# Fitting a minibinder to a SpoIIAA-like protein

How do you grip a surface that is part grease and part charge? This site on a SpoIIAA-like protein from Mariprofundus is built from helices that set leucines and a methionine among hydroxyl groups and acids. A binder has to cover the oily patches without stranding the polar ones.

Our starting point is a 69-residue minibinder that meets the site with its second and third helices. Each variant is built on, and compared with, the best so far: the working design. All structures and binding effects here are computed predictions, not experimental measurements.

Target sequence: MPHSIVWEPEGIFRAFSGIVSGEEILESNLVLYDDVRFESARYIINNFTEISGHAIEPDHLSAFASTDEMISQLKHEFKIALIVPQDAYVGLARRLCAITNNKLFEYRIFNTVDDARKWVKISSE

Starting binder: MSKETRKLKRAAKITRRRRRKGVPGPELAAVKFMARGYKKVRKNPKERKEYLKEALKINYEFAKERKKQ

Co-folded model of the target and the binder:
Amino acid sequence: MPHSIVWEPEGIFRAFSGIVSGEEILESNLVLYDDVRFESARYIINNFTEISGHAIEPDHLSAFASTDEMISQLKHEFKIALIVPQDAYVGLARRLCAITNNKLFEYRIFNTVDDARKWVKISSE
Amino acid sequence: MSKETRKLKRAAKITRRRRRKGVPGPELAAVKFMARGYKKVRKNPKERKEYLKEALKINYEFAKERKKQ
Repeated sequence: MPHSIVWEPEGIFRAFSGIVSGEEILESNLVLYDDVRFESARYIINNFTEISGHAIEPDHLSAFASTDEMISQLKHEFKIALIVPQDAYVGLARRLCAITNNKLFEYRIFNTVDDARKWVKISSE
Repeated sequence: MSKETRKLKRAAKITRRRRRKGVPGPELAAVKFMARGYKKVRKNPKERKEYLKEALKINYEFAKERKKQ
């Protein structure tokens, strides 16, 4: 259970620590999707800067993408920020972004919380 | 177990059987099929959670099966 979820007025801040598995993320996503606050959320910021390692496989990424695509059919525009701790994790994050063909969920990779927060606050007005 | 979760599990079982036998057929992973079922149960917290767990499991299992081929 090395992650936290903070519900904000317009979005979600989720921070991971320790060794993060694909199963932990799948279970965490279930918690998010099952929460009534998710329906009005406009973004999620996933902060991986404090992890010490991961056990995320390509089939975990495929499962995330398929589930996100399913959920997006019933949601408005939603921004997904992925904050990676270093260049070694960029490839994994890019693979997720590349396999998502989702019209309403927008994914973007960041190195810092500040940049991610600036991006998720950008209105599409 | 909700009707929609039973339908989802049945559809996955049929898809797996077709794949094992090499019989052509529609792909269960069609996002619209899963989304329609989710829409029907989403206002019932217990059924919604049950459906989401099954949908995640199925998506993960099919991703693993494609890797074996």

## P45T/Y60W

Does P45T/Y60W tend to improve or spoil binding? It is predicted to spoil it, so we keep the starting design.

In helix 3, the binder's Tyr60 hydrogen-bonds to the target's Glu23 and His60 and rests against Leu26, Asp59 and Ala63. Pro45 only grazes the target's Asp34. The variant has no reliable pose. Tryptophan is bulkier and lacks tyrosine's hydroxyl, which may matter, but the proline changes too.

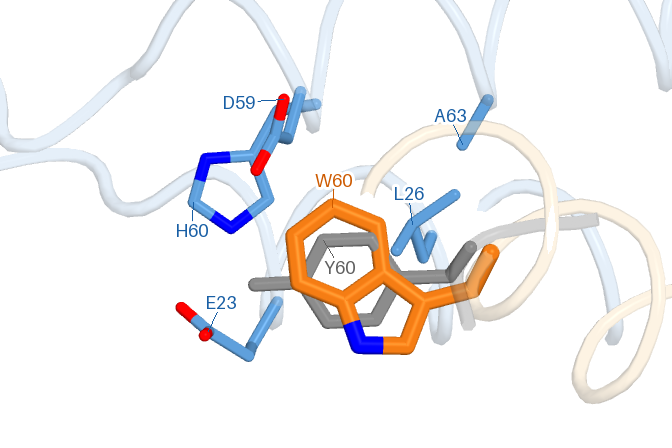
Y60W beside the target's Glu23, Leu26, Asp59, His60 and Ala63, with the old side chain gray, the new one orange and target residues blue. Here and below, any dashes link polar atoms that lie close in one sampled model; the description keeps to bonds found in a majority of the models.

## A55H

What is A55H likely to do to binding? Likely diminish it, according to the model.

The binder's Ala55, in helix 3, sits against the target's Met70. With histidine there, no convincing complex emerges. The space probably suits a methyl group better than a polar ring, and alanine stays.

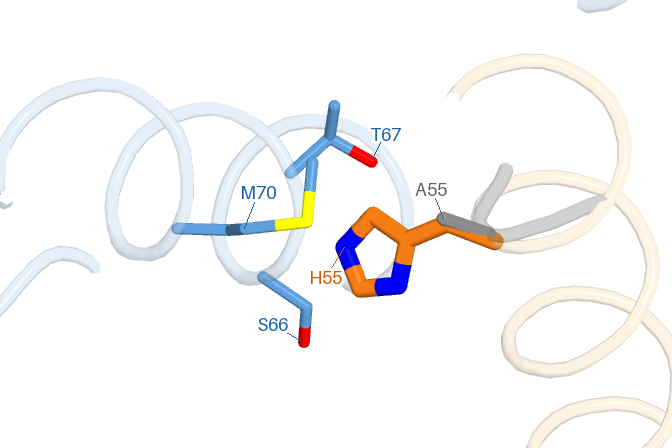
A55H, overlaid on the earlier pose, near the target's Ser66, Thr67 and Met70.

## V31A/N59Y

Does V31A/N59Y make the association less stable? Yes, predicted stability falls, and we drop the pair.

The binder's Val31, in helix 2, leans on the target's Glu69 and Met70, while Asn59 in helix 3 touches Ser66 and hydrogen-bonds to Thr67. The variant's placement is uncertain. Either shrinking the valine or crowding in a tyrosine could be responsible.

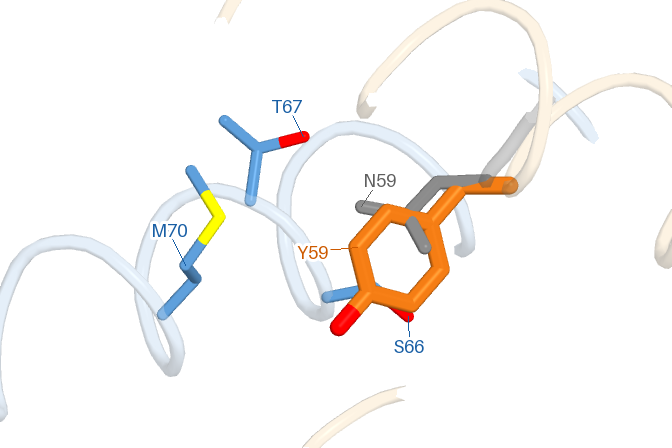
N59Y, overlaid on the earlier pose, near the target's Ser66, Thr67 and Met70.

## L56F

Does L56F help binding or hurt it? The prediction is that it helps, and this becomes the working design.

Leu56, in the binder's helix 3, contacts the target's Leu30 and Thr67. Phenylalanine keeps both and reaches Asn29, Tyr33 and Met70 as well. Its broad ring seems to fill a largely hydrophobic hollow more completely. Nearby, the binder's Asn59 shifts its hydrogen bond from Thr67 to Ser66.

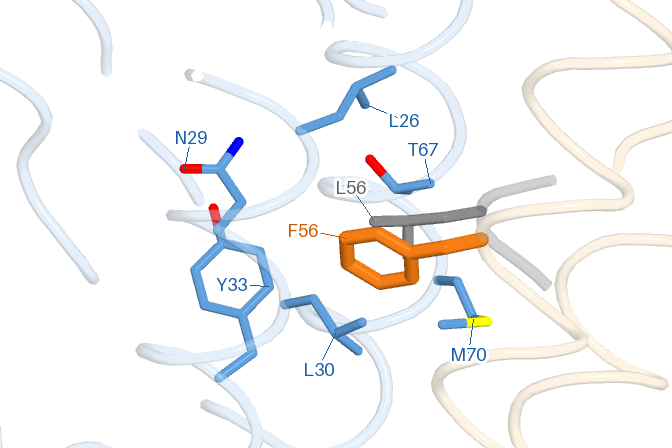
L56F among the target's Leu26, Asn29, Leu30, Tyr33, Thr67 and Met70.

## F56S

What should we expect from F56S? Much weaker predicted binding.

Small, polar serine replaces the ring that spans the target's Leu30, Tyr33 and Met70, and the model can no longer place the binder with confidence. Serine presumably leaves that hollow unfilled. We keep Phe56.

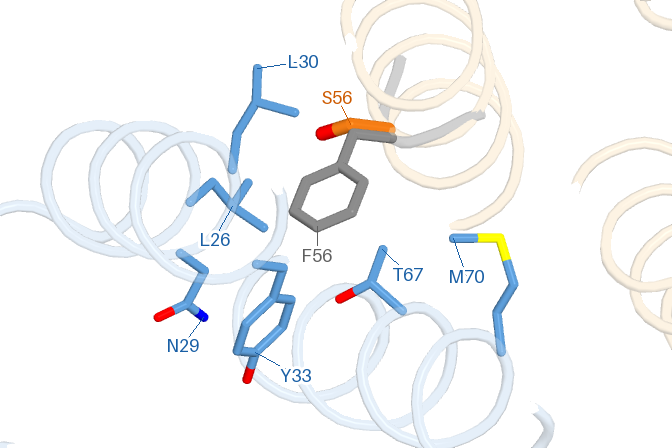
F56S, overlaid on the earlier pose, among the target's Leu30, Tyr33, Thr67 and Met70.

## K32Y/K64N

Is the complex less stable with K32Y/K64N? Yes, far less in the prediction, so neither mutation is kept.

The binder's Lys32, in helix 2, brushes the target's Gln73, and Lys64 in helix 3 lies against Asp59. The variant docks differently, with Tyr32 on Leu74 and Asn64 making no lasting contact. The new hydrophobic contact comes with a rearranged interface, and either mutation could drive that shift.

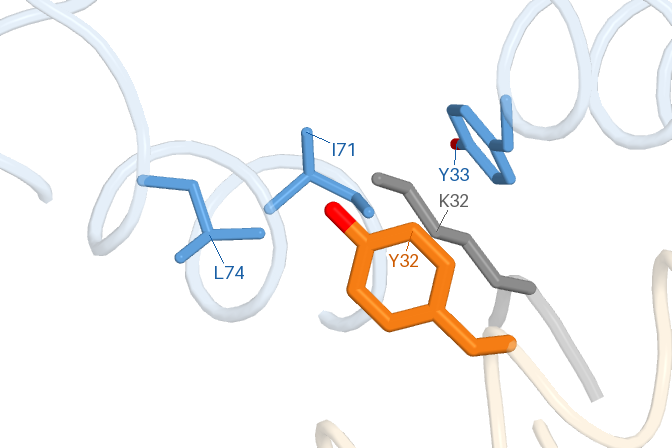
K32Y, with the old binder overlaid on the new pose, near the target's Tyr33, Ile71 and Leu74.

## L52I/K67A

Does L52I/K67A tend to improve or spoil binding? It spoils predicted binding badly, and we move on without it.

In the binder's helix 3, Leu52 meets the target's Leu30 and Asp34, and Lys67 meets Asp59. The variant yields no trustworthy pose. Isoleucine branches closer to the backbone and may fit the helix poorly, while alanine removes a positive charge near an acid. This pair alone cannot separate the effects.

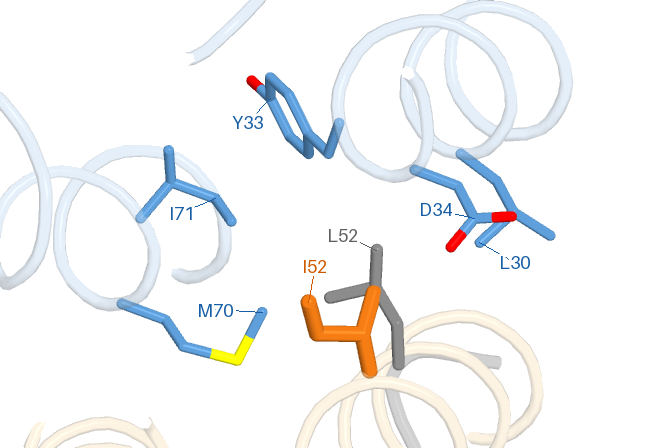
L52I near the target's Leu30, Tyr33, Asp34, Met70 and Ile71.

## K49M/F56M

What is K49M/F56M likely to do to binding? The model expects a steep decline, so the working design stands.

In helix 3, the binder's Met49 touches the target's Asp34 as lysine does, but without the positive charge. Met56 keeps Leu30, Tyr33 and Thr67 and picks up Leu26, yet loses the ring's contacts with Asn29 and Met70. The binder's Leu52 also slips off Leu30 and Asp34, and Asn59 loses its hydrogen bond to Ser66. A flexible chain may brace this region less well than a ring, though the lost charge could also contribute.

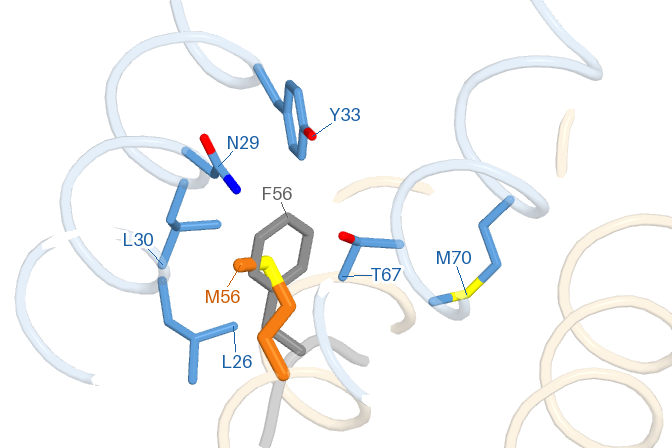
F56M among the target's Leu26, Asn29, Leu30, Tyr33, Thr67 and Met70.

## K32A/M34S

Does K32A/M34S destabilize the association? Yes, the computed complex is much less stable, and we discard both mutations.

In helix 2, the binder's Lys32 hardly reaches the target's Gln73, whereas Met34 presses against Met70. No dependable pose remains afterward. Losing the greasy methionine contact is a plausible cause, though M34S is not tested alone.

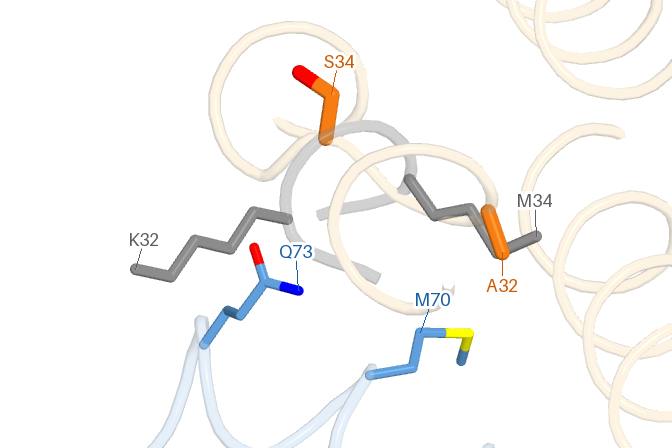
M34S and K32A near the target's Met70 and Gln73.

## K32D/N59L

Is K32D/N59L good or bad for binding? It improves predicted binding greatly and gives us a new working design.

Where the binder's Lys32 only skims the target's Gln73, Asp32 hydrogen-bonds to it, despite sitting near the like-charged Glu69. Leu59 gives up asparagine's hydrogen bond to Ser66 but still nestles against Ser66 and Thr67. The binder's Tyr38 and Tyr51 gain contact with Met70 as Phe56 loses it.

Leucine favors helices and is easier to bury than an amide, so it may suit even this polar patch. The credit belongs to the pair.

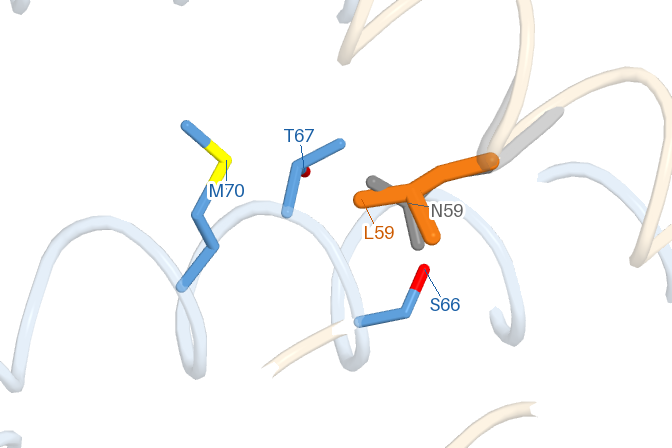
N59L beside the target's Ser66, Thr67 and Met70.

## R42K/R66A

What is the likely effect of R42K/R66A? Predicted binding diminishes, so both arginines stay.

In the binder's helix 2, residue 42 just reaches the target's Leu74 as either arginine or lysine. Residue 66, in helix 3, has no steady partner before or after. The binder's Asp32 even escapes its close approach to Glu69. These contacts do not explain the decline.

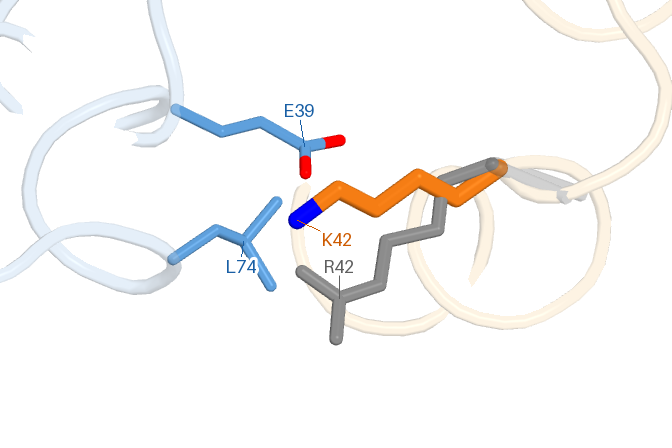
R42K near the target's Glu39 and Leu74.

## L28K

Does L28K make the complex less stable? Yes, the model predicts a large loss, and we retain leucine.

Leu28, in the binder's helix 2, makes no consistent target contact. Lysine brushes the target's Glu69, while the binder's Tyr51 loses Met70. Such small changes hardly account for the result; perhaps leucine supports the binder's own fold.

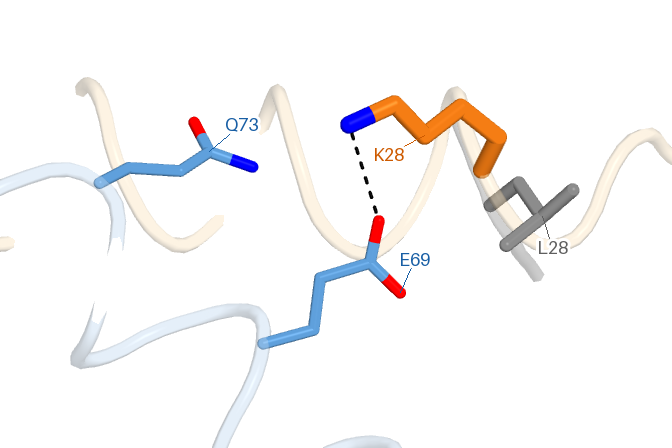
L28K near the target's Glu69 and Gln73.

## Y38L/K67A

Does Y38L/K67A tend to improve or spoil binding? It is predicted to improve it, and both mutations join the working design.

In helix 2, the binder's Tyr38 touches the target's Met70 and Leu74; leucine keeps only Leu74. Ala67 retains just a trace of lysine's contact with Asp59. The binder's Phe56 regains Met70, while Tyr51 leaves it and Leu52 leaves Leu30 and Tyr33.

The smaller side chain at 38 may let the ring settle better, but neither mutation is isolated. K67A is tolerated here, hinting that isoleucine was the trouble in L52I/K67A.

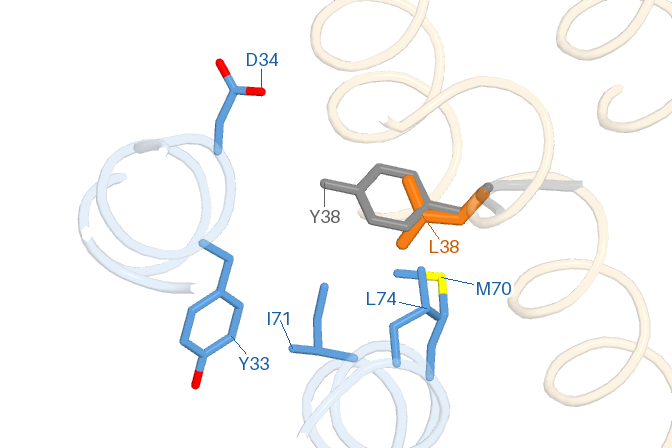
Y38L near the target's Tyr33, Asp34, Met70, Ile71 and Leu74.

## R48E

What is R48E likely to do to binding? Likely diminish it sharply, says the prediction.

Arg48, in the binder's helix 3, forms a salt bridge with the target's Asp34 and hydrogen-bonds to its backbone. With glutamate, the model finds no credible pose. Removing that anchor and setting acid against acid probably explains it. Arginine stays.

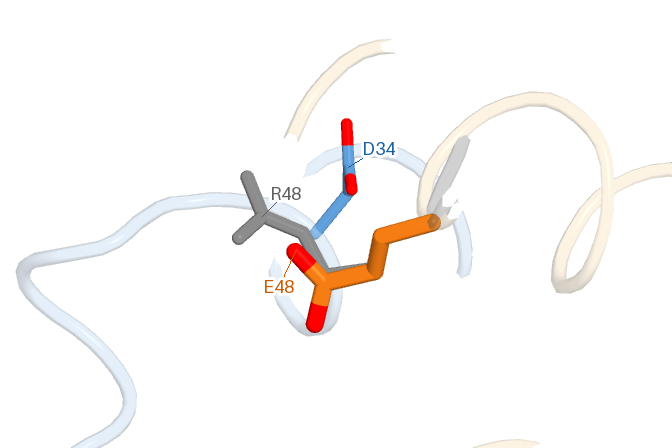
R48E, overlaid on the earlier pose, beside the target's Asp34.

## D32N/R48N

Is the association less stable with D32N/R48N? Yes, far less by computation, so we leave both behind.

The binder's Asp32 bonds to the target's Gln73, and Arg48 to Asp34. With asparagine at both, the docking becomes uncertain. Neutralizing residue 32 should ease repulsion from Glu69, but a short, neutral residue 48 cannot make the salt bridge, which may be the greater cost.

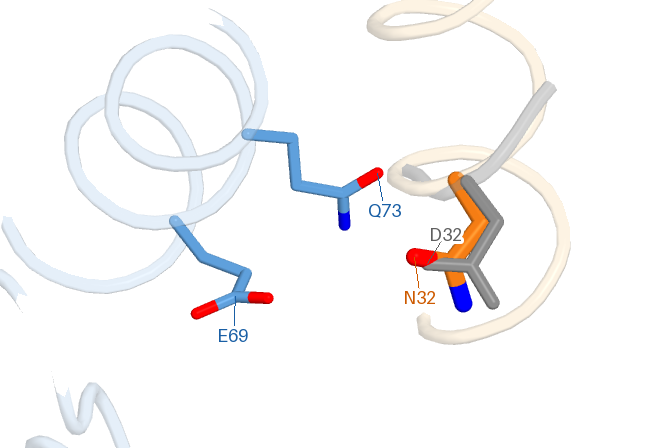
D32N, overlaid on the earlier pose, near the target's Glu69 and Gln73.

## R48Y/L59F

Does R48Y/L59F help or hurt binding? It hurts predicted binding severely, and the working design is unchanged.

The binder gives up Arg48's hold on the target's Asp34 and swaps Leu59, against Ser66 and Thr67, for a ring. No well-defined complex results. Both aromatics tried at 59 appear in losing pairs, suggesting limited room, but the missing arginine could be enough here.

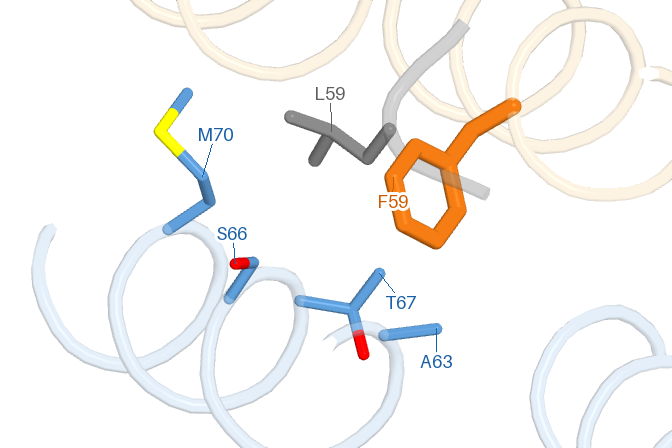
L59F near the target's Ala63, Ser66, Thr67 and Met70.

## What this target wants

The best design carries K32D/Y38L/L56F/N59L/K67A. Its interface is confidently modelled, and it is predicted to bind far better than the start.

Final binder: MSKETRKLKRAAKITRRRRRKGVPGPELAAVDFMARGLKKVRKNPKERKEYLKEAFKILYEFAKERAKQ

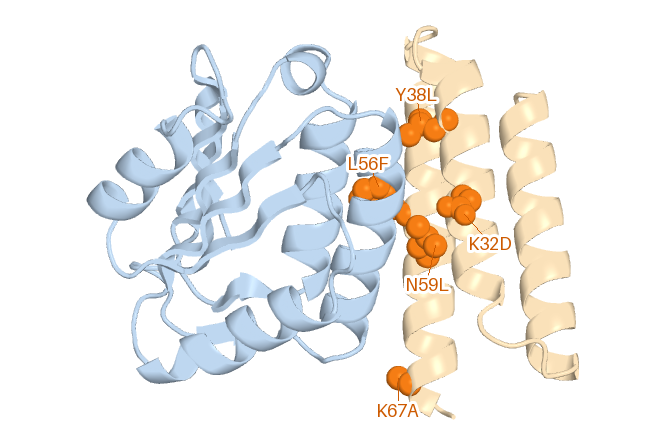
The final complex, with the target pale blue, the binder pale orange and side chains that differ from the start as orange spheres.

The predictions favor a hydrophobic center with polar anchors around it. The clearest preferences are phenylalanine at binder position 56, amid the target's Leu30, Tyr33 and Met70, and arginine at 48, paired with Asp34. Small Ala55 also suits its place against Met70.

Paired mutations give softer support to the binder's Val31 and Met34 on the target's Met70, Leu38 on Leu74, Leu52 by Asp34, and Leu59 on Ser66 and Thr67. The same goes for hydrogen bonds from Asp32 to Gln73 and from Tyr60 to Glu23 and His60.

The predictions argue against a small polar residue at 56, histidine at 55, losing the arginine at 48 and, more tentatively, aromatics at 59. They also discourage lysine at 28, a reminder that a position can matter with little or no target contact.